Client: The target is the acetolactate synthase small subunit from Thermoproteaceae: MINLRIPQSMDYVGRVVSIVRRAKVTVRTMDVEMKDTAYEVNIQVEGPADEIKWLVAKLDKLPEVLEIREIPIQAAAVAAAVTKGNI
The starting minibinder is: ELPINITLLADAWPYFVEFMEVFLKGRRKVLALTSDPRAHAAFERFSVINANRFQKAAAESRRKGDGGKTVRAFIRKVRRDIDGILKALQ

Structure prediction before any mutation:
Amino acid sequence: MINLRIPQSMDYVGRVVSIVRRAKVTVRTMDVEMKDTAYEVNIQVEGPADEIKWLVAKLDKLPEVLEIREIPIQAAAVAAAVTKGNI
Amino acid sequence: ELPINITLLADAWPYFVEFMEVFLKGRRKVLALTSDPRAHAAFERFSVINANRFQKAAAESRRKGDGGKTVRAFIRKVRRDIDGILKALQ
């Protein structure tokens, strides 16, 4: 899973989408939620590790990306199961 | 302020890509036609409203099993709405 924070603008969401579509990965889910004055974007991707590393590097280069994290999918799945109402 | 709350599953992703391209193109055209910050803010609110509605249209297509007909019809409606906005700015 890739976790991003970007400024509150649909233009920046669109730029993120444009980059992700170019990666040779499968998008399983995407979430966009407003938190404080930013959009928090979570994208669950599956694919070769080097394609995911390429994708994270491309997103990190966007000047509008405030934060970026890569979370292993197994850890995200465990956290989701535990946090149905509790994280 | 209008909150955004979107969750998309894998089957909606290609339609969301198309949908977001509609807004990127529309925003560029709005910025080219006017420098009025009120018009820019109105387009941003329009975009957020329709992003939330996109999720509902995609879910309806999934529920119906209609091969994306409902979500594609929604995207066409948004394209028409943007064309109307652009004409009003000209």
């Amino acid at each position: 899973m890739i976790n991003l924070r970007i400024p509150q603008s649909m233009d920046y969401v669109g730029r993120v989408v444009s980059i992700v579509r170019r990666a040779k990965v499968t998008v399983r889910t995407m979430d966009v939620e407003m938190k404080d004055t930013a959009y928090e974007v979570n994208i669950q991707v599956e694919g070769p590790a080097d394609e995911i590393k390429w994708l994270v590097a491309k997103l990190d280069k966007l000047p509008e990306v405030l934060e970026i994290r890569e979370i292993p999918i197994q850890a995200a799945a465990v956290a989701a199961a535990v946090t149905k109402g509790n994280i | 302020e209008l909150p955004i709350n979107i969750t998309l599953l894998a089957d909606a992703w290609p339609y969301f890509v198309e949908f977001m391209e509609v807004f990127l193109k529309g925003r560029r055209k709005v910025l080219a036609l006017t420098s009025d910050p009120r018009a820019h803010a109105a387009f941003e609110r329009f975009s957020v409203i329709n992003a939330n509605r996109f999720q509902k249209a995609a879910a309806e297509s999934r529920r119906k099993g209609d091969g994306g007909k409902t979500v594609r019809a929604f995207i066409r409606k948004v394209r028409r709405d943007i064309d109307g906005i652009l004409k009003a700015l000209q």

Consultant: All structures and binding effects here are computed predictions, so experiments might show something different.

Client: Binder Leu24, in helix 1, rests against target Asp11 and Gly14. Would the L24Y mutant be preferred over the starting design?

Consultant: No; neither is predicted to bind better. Tyrosine only grazes Asp11, and binder Met20 loses contact with Gly14. The larger ring seems to find nothing extra to hold, so leucine stays.

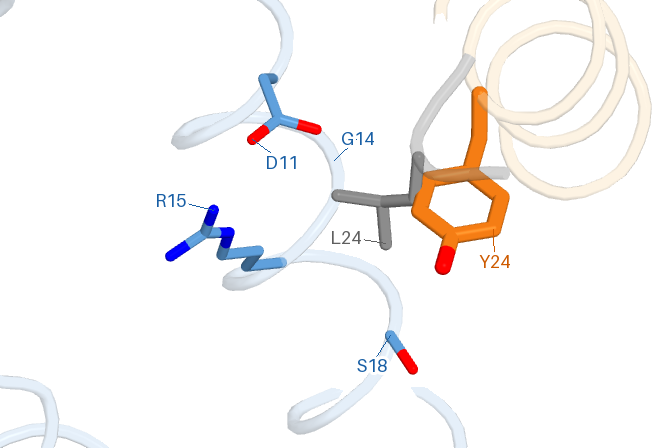
L24Y near target Asp11, Gly14, Arg15 and Ser18, with the old side chain gray, the new one orange and target residues blue. Only one of the repeated predictions is pictured each time, with dashes for its possible hydrogen bonds; the discussion ignores those that don't recur across predictions.

Client: Binder Leu8, in strand 1, makes a backbone hydrogen bond with target Met30. Does L8I give the target a stronger partner?

Consultant: Yes, a stronger one in the predictions, and it becomes the current lead. The same bond remains, so contacts don't explain the gain. Isoleucine's beta-branched side chain favors strands and may steady this one.

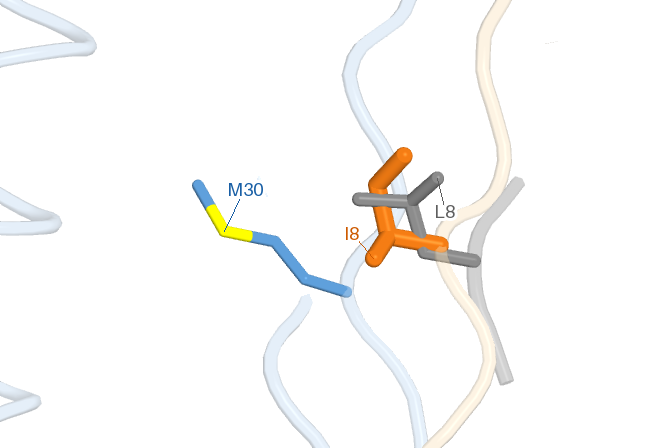
L8I beside target Met30.

Client: Binder Thr7 lies against target Asp31 and hydrogen-bonds to it. Give me a call on T7H: keep, cut, or indifferent?

Consultant: Indifferent; predicted binding is flat. Histidine preserves the bond and also reaches target Thr29, apparently to little effect. Threonine stays.

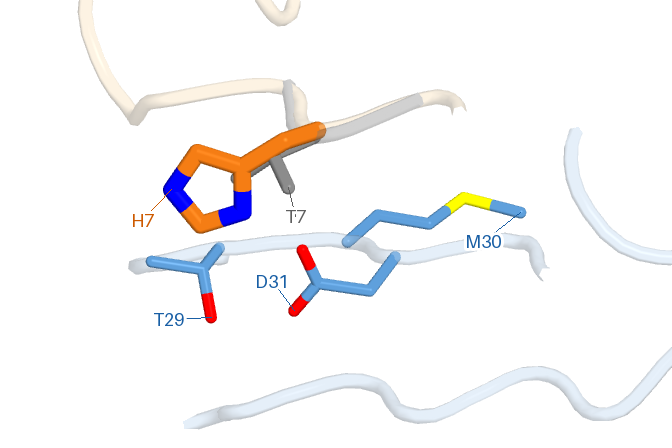
T7H with target Thr29, Met30 and Asp31.

Client: Binder Glu1 brushes target Gln8, while binder Ile6 meets target Val32 through packing and a backbone hydrogen bond. Would E1H with I6H be preferred over the current lead?

Consultant: No, the lead is predicted to bind far better. His1 has no stable contact, His6 retains only the backbone bond, and binder Ile4 loses target Met10, Val32 and Glu33. A polar ring at position 6 may disturb this hydrophobic cluster, though the replacements aren't separated here.

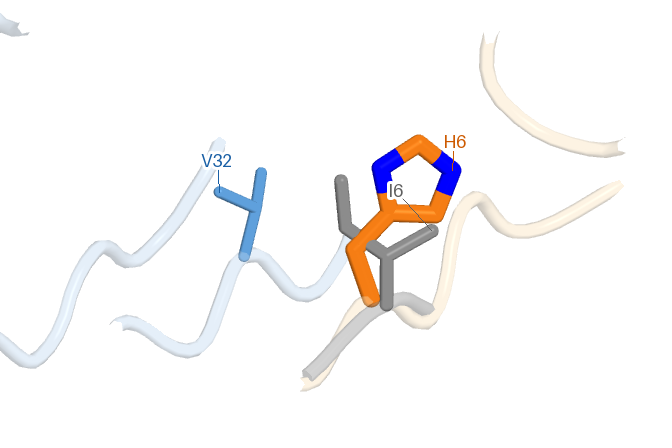
I6H beside target Val32.

Client: Binder Phe16, in helix 1, sits against target Val17 and Met30. Does F16Y make a stronger partner?

Consultant: No, a weaker one is expected. Tyrosine touches the same residues, but binder Ile6 loses its packing with target Val32. The added hydroxyl probably suits these nonpolar surroundings poorly.

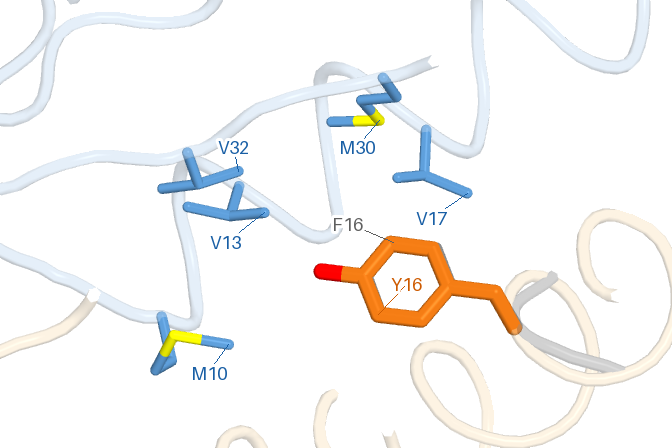
F16Y among target Met10, Val13, Val17, Met30 and Val32.

Client: Binder Glu44, in helix 2, contacts target Ser9 and Met10 and hydrogen-bonds to the Met10 backbone. Keep, cut, or indifferent on E44P?

Consultant: Cut; modelled binding worsens. Proline gives up those interactions, and binder Met20 loses target Gly14. Proline's side chain cannot accept a hydrogen bond, and its ring may also distort the helix.

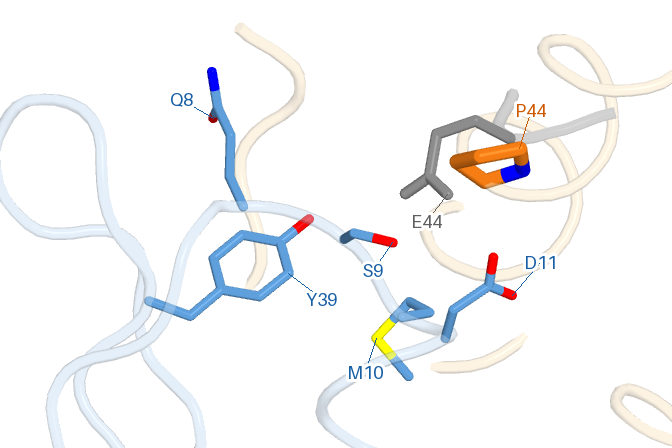
E44P near target Gln8, Ser9, Met10 and Asp11.

Client: Back at binder Phe16, against target Val17 and Met30, would F16V be preferred?

Consultant: No, the current lead binds far better in the predictions. Valine reaches target Val17 but not Met30, and binder Ile6 again loses its packing with target Val32. The small side chain likely leaves a cavity.

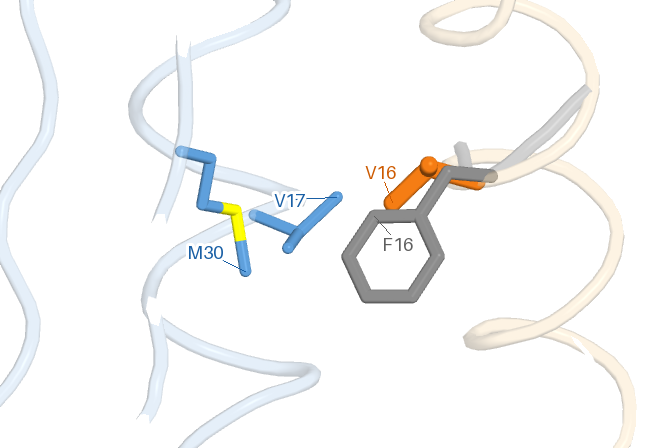
F16V with target Val17 and Met30.

Client: Could you check whether T7M, replacing the binder threonine bonded to target Asp31, gives a stronger partner?

Consultant: No, an equivalent one is predicted. Methionine lies against Asp31 without the hydrogen bond, suggesting that bond contributes little.

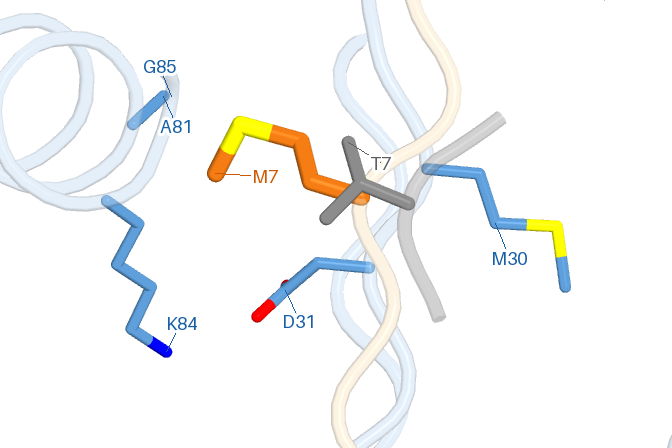
T7M with nearby target residues, including Met30 and Asp31.

Client: Binder Glu1, at the chain's tip, only skims target Gln8. What's your call on E1S?

Consultant: Keep; predicted binding improves, and the current lead now carries L8I and E1S. Serine makes no lasting target contact, so the interface offers no clear explanation.

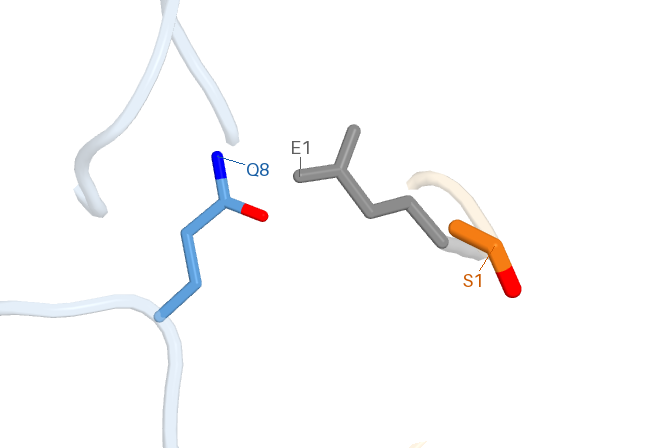
E1S near target Gln8.

Client: Binder Ile4 nestles among target Met10, Val32, Glu33, Met34 and Tyr39, pairing backbones with Met34. Would I4H be preferred?

Consultant: No; neither is expected to bind better, so isoleucine stays. Histidine merely brushes Met34, and binder Ile6, Glu44 and Val48 lose some packing. New contacts may compensate: binder Asn5 meets target Glu33, Ile6 meets Met34, and Glu44 hydrogen-bonds to target Ser9.

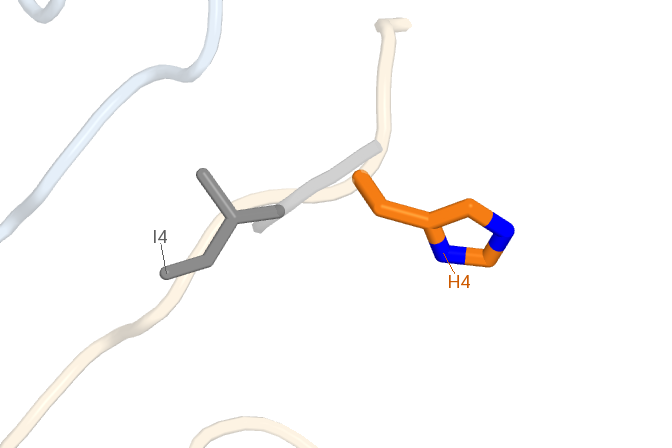
I4H, with the old binder laid onto the new pose and no target residue close enough to draw.

Client: Binder Ile4 occupies that same patch, and binder Leu24 touches target Asp11 and Gly14. Do I4L and L24Q together make a stronger partner?

Consultant: Yes, a stronger one as modelled, and both join the current lead. Leu4 retains packing with target Val32 and Tyr39, plus the backbone bond to Met34. Gln24 rests on Gly14 and hydrogen-bonds to target Ser18. Its amide may suit that polar spot, but neither replacement can be credited alone.

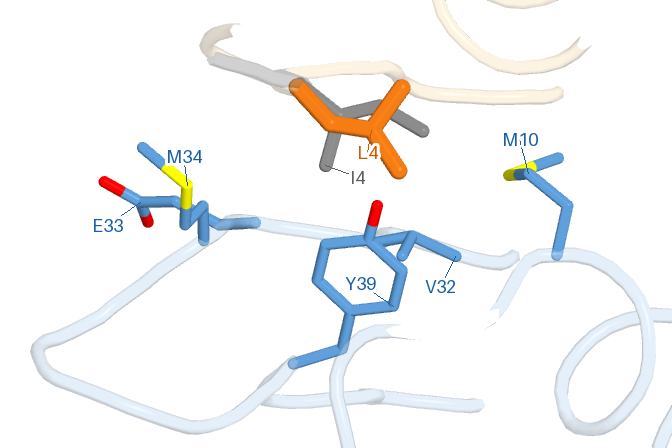
I4L among target Met10, Val32, Glu33, Met34 and Tyr39.

Client: Binder Leu9, in strand 1, lightly contacts target Arg28 and Thr29. Is L9W a keep, a cut, or indifferent?

Consultant: Indifferent; computed binding is about level, so leucine stays. Tryptophan settles against Thr29, perhaps too peripheral a contact to matter.

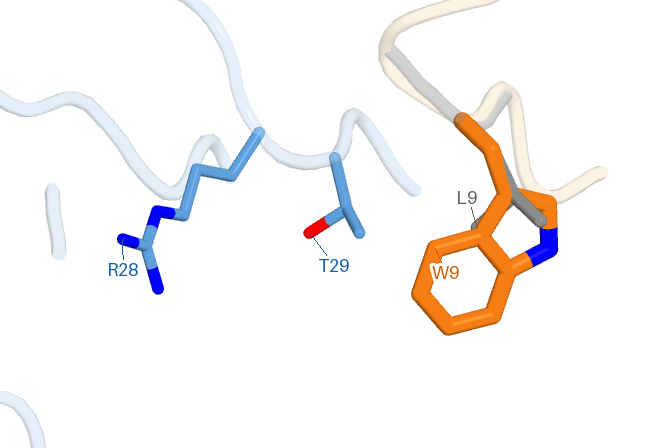
L9W beside target Arg28 and Thr29.

Client: In this lead, binder Phe16 contacts just target Val17. Would F16Y be preferred in this setting?

Consultant: No, the current lead is predicted to bind better. Tyrosine adds contact with target Met30, but the cost of burying its hydroxyl plausibly outweighs that.

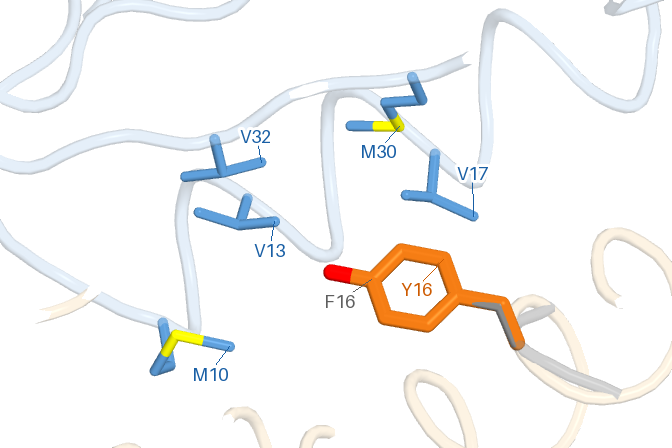
F16Y surrounded by target Met10, Val13, Val17, Met30 and Val32.

Client: Binder Gln24 touches target Gly14 and bonds to Ser18. Does Q24S give a stronger partner?

Consultant: No, an equivalent one in the predictions, so glutamine stays. Serine has no persistent target contact, and binder Met20 loses Gly14. The Ser18 bond therefore looks dispensable.

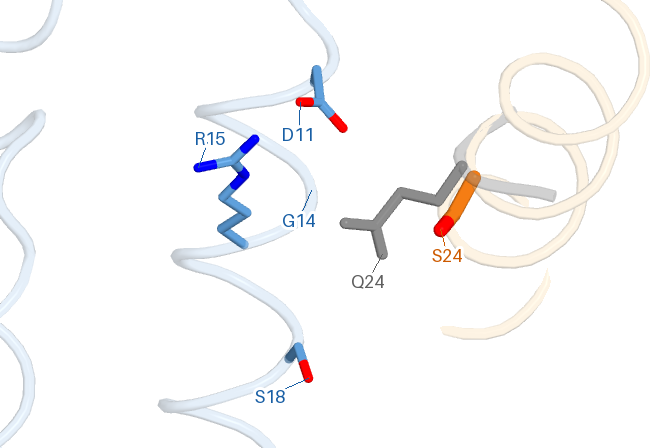
Q24S near target Asp11, Gly14, Arg15 and Ser18.

Client: Binder Asn5 grazes target Val32 and Glu33, and binder Ile8 pairs backbones with target Met30. Your call on N5F with I8N?

Consultant: Cut; predicted binding worsens sharply. Phe5 reaches target Met10 and Val32, but Asn8 loses the backbone bond and only brushes target Arg28. Binder Thr7 also loses its packing, and Gln24 its hydrogen bond. The strand pairing is probably disrupted, by either replacement or both.

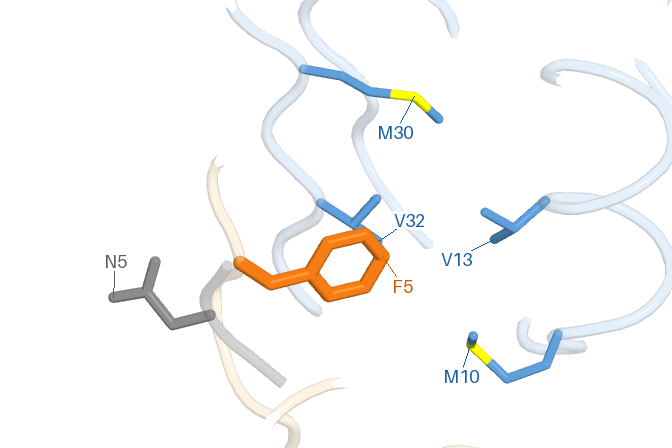
N5F with target Met10, Val13, Met30 and Val32, the old binder laid onto the new pose.

Client: Binder Arg53 in helix 2 and Phe74 in helix 3 have no regular contact with the target. Would R53K with F74H be preferred?

Consultant: No; neither design is predicted to bind better, and the lead stands. The new residues also stay off the target, which likely explains it.

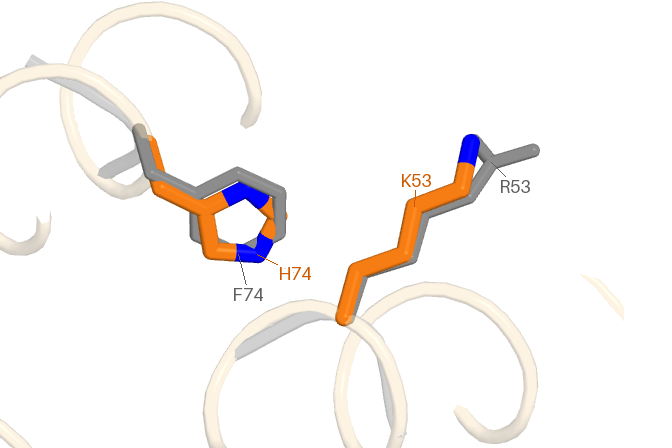
R53K and F74H, with no target residue near enough to draw.

Client: Binder Thr7 still touches and bonds to target Asp31. Does T7Y make a stronger partner?

Consultant: No, an equivalent one is expected. Tyrosine lies across target Thr29 and Asp31 without the bond. The position seems tolerant, and threonine remains.

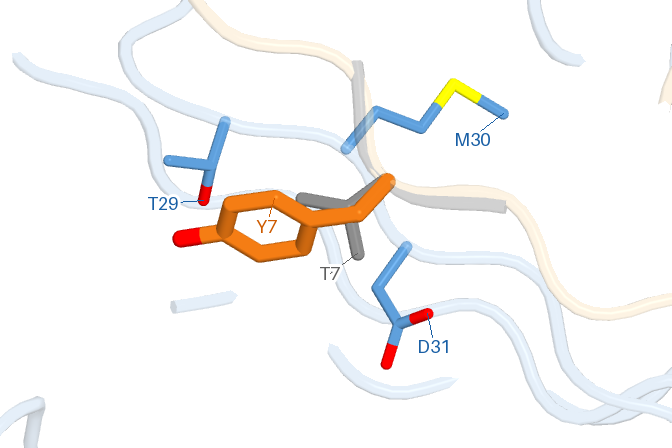
T7Y with target Thr29, Met30 and Asp31.

Client: Binder Asn5 makes only glancing contact with target Val32 and Glu33. Keep, cut, or indifferent on N5R?

Consultant: Indifferent; modelled binding is flat, so asparagine stays. Arginine forms a salt bridge with Glu33, but competition from water may cancel the benefit.

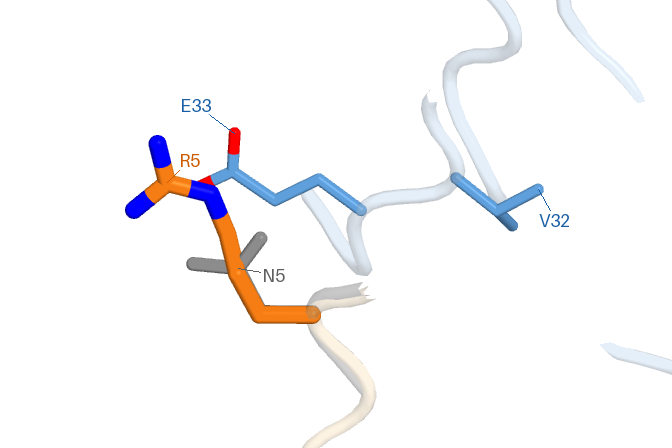
N5R beside target Val32 and Glu33.

Client: Which design comes out best overall?

Consultant: The mutant carrying E1S, I4L, L8I and L24Q, with a confidently modelled interface and far better predicted binding than the start: SLPLNITILADAWPYFVEFMEVFQKGRRKVLALTSDPRAHAAFERFSVINANRFQKAAAESRRKGDGGKTVRAFIRKVRRDIDGILKALQ

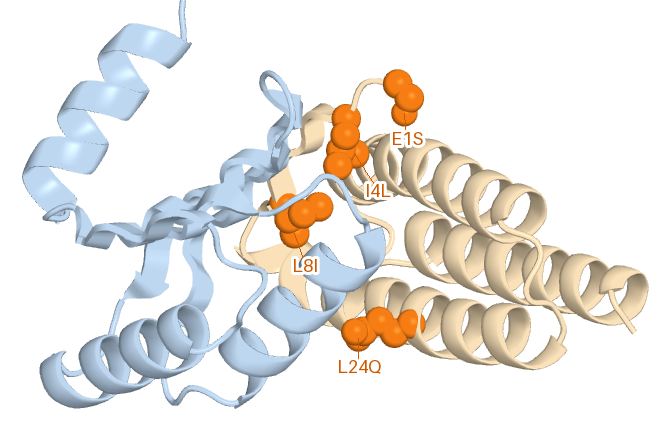
The final complex, with the target pale blue, the binder pale orange and side chains that differ from the start as orange spheres.

Client: So what does this target want from a binder?

Consultant: The predictions favor a strand paired with the target's own, with binder Leu4, Ile6 and Ile8 making backbone bonds to target Met34, Val32 and Met30, and binder Ala10 continuing to target Arg28. Aliphatic side chains suit those strand positions, although position 4 tolerates histidine.

They also favor a hydrophobic helix face. Binder Trp13, Phe16, Val17 and Met20 gather around target Val17, with phenylalanine preferred at 16 over tyrosine and especially valine. Binder Glu21 and Arg27 form flanking salt bridges to target Arg21 and Asp11. From helix 2, binder Glu44, Ser47, Val48 and Ala51 cover target Met10. Of these helical positions, only 16 and 44 are varied, so the others' importance is inferred from structure.

Avoid proline at binder position 44, and be wary of polar residues at 6 and 8, each part of a double mutant with much weaker predicted binding. The replacements at 7 and 9, like the single replacements at 5 and 24, change little, so an added contact alone is no reason to expect tighter binding.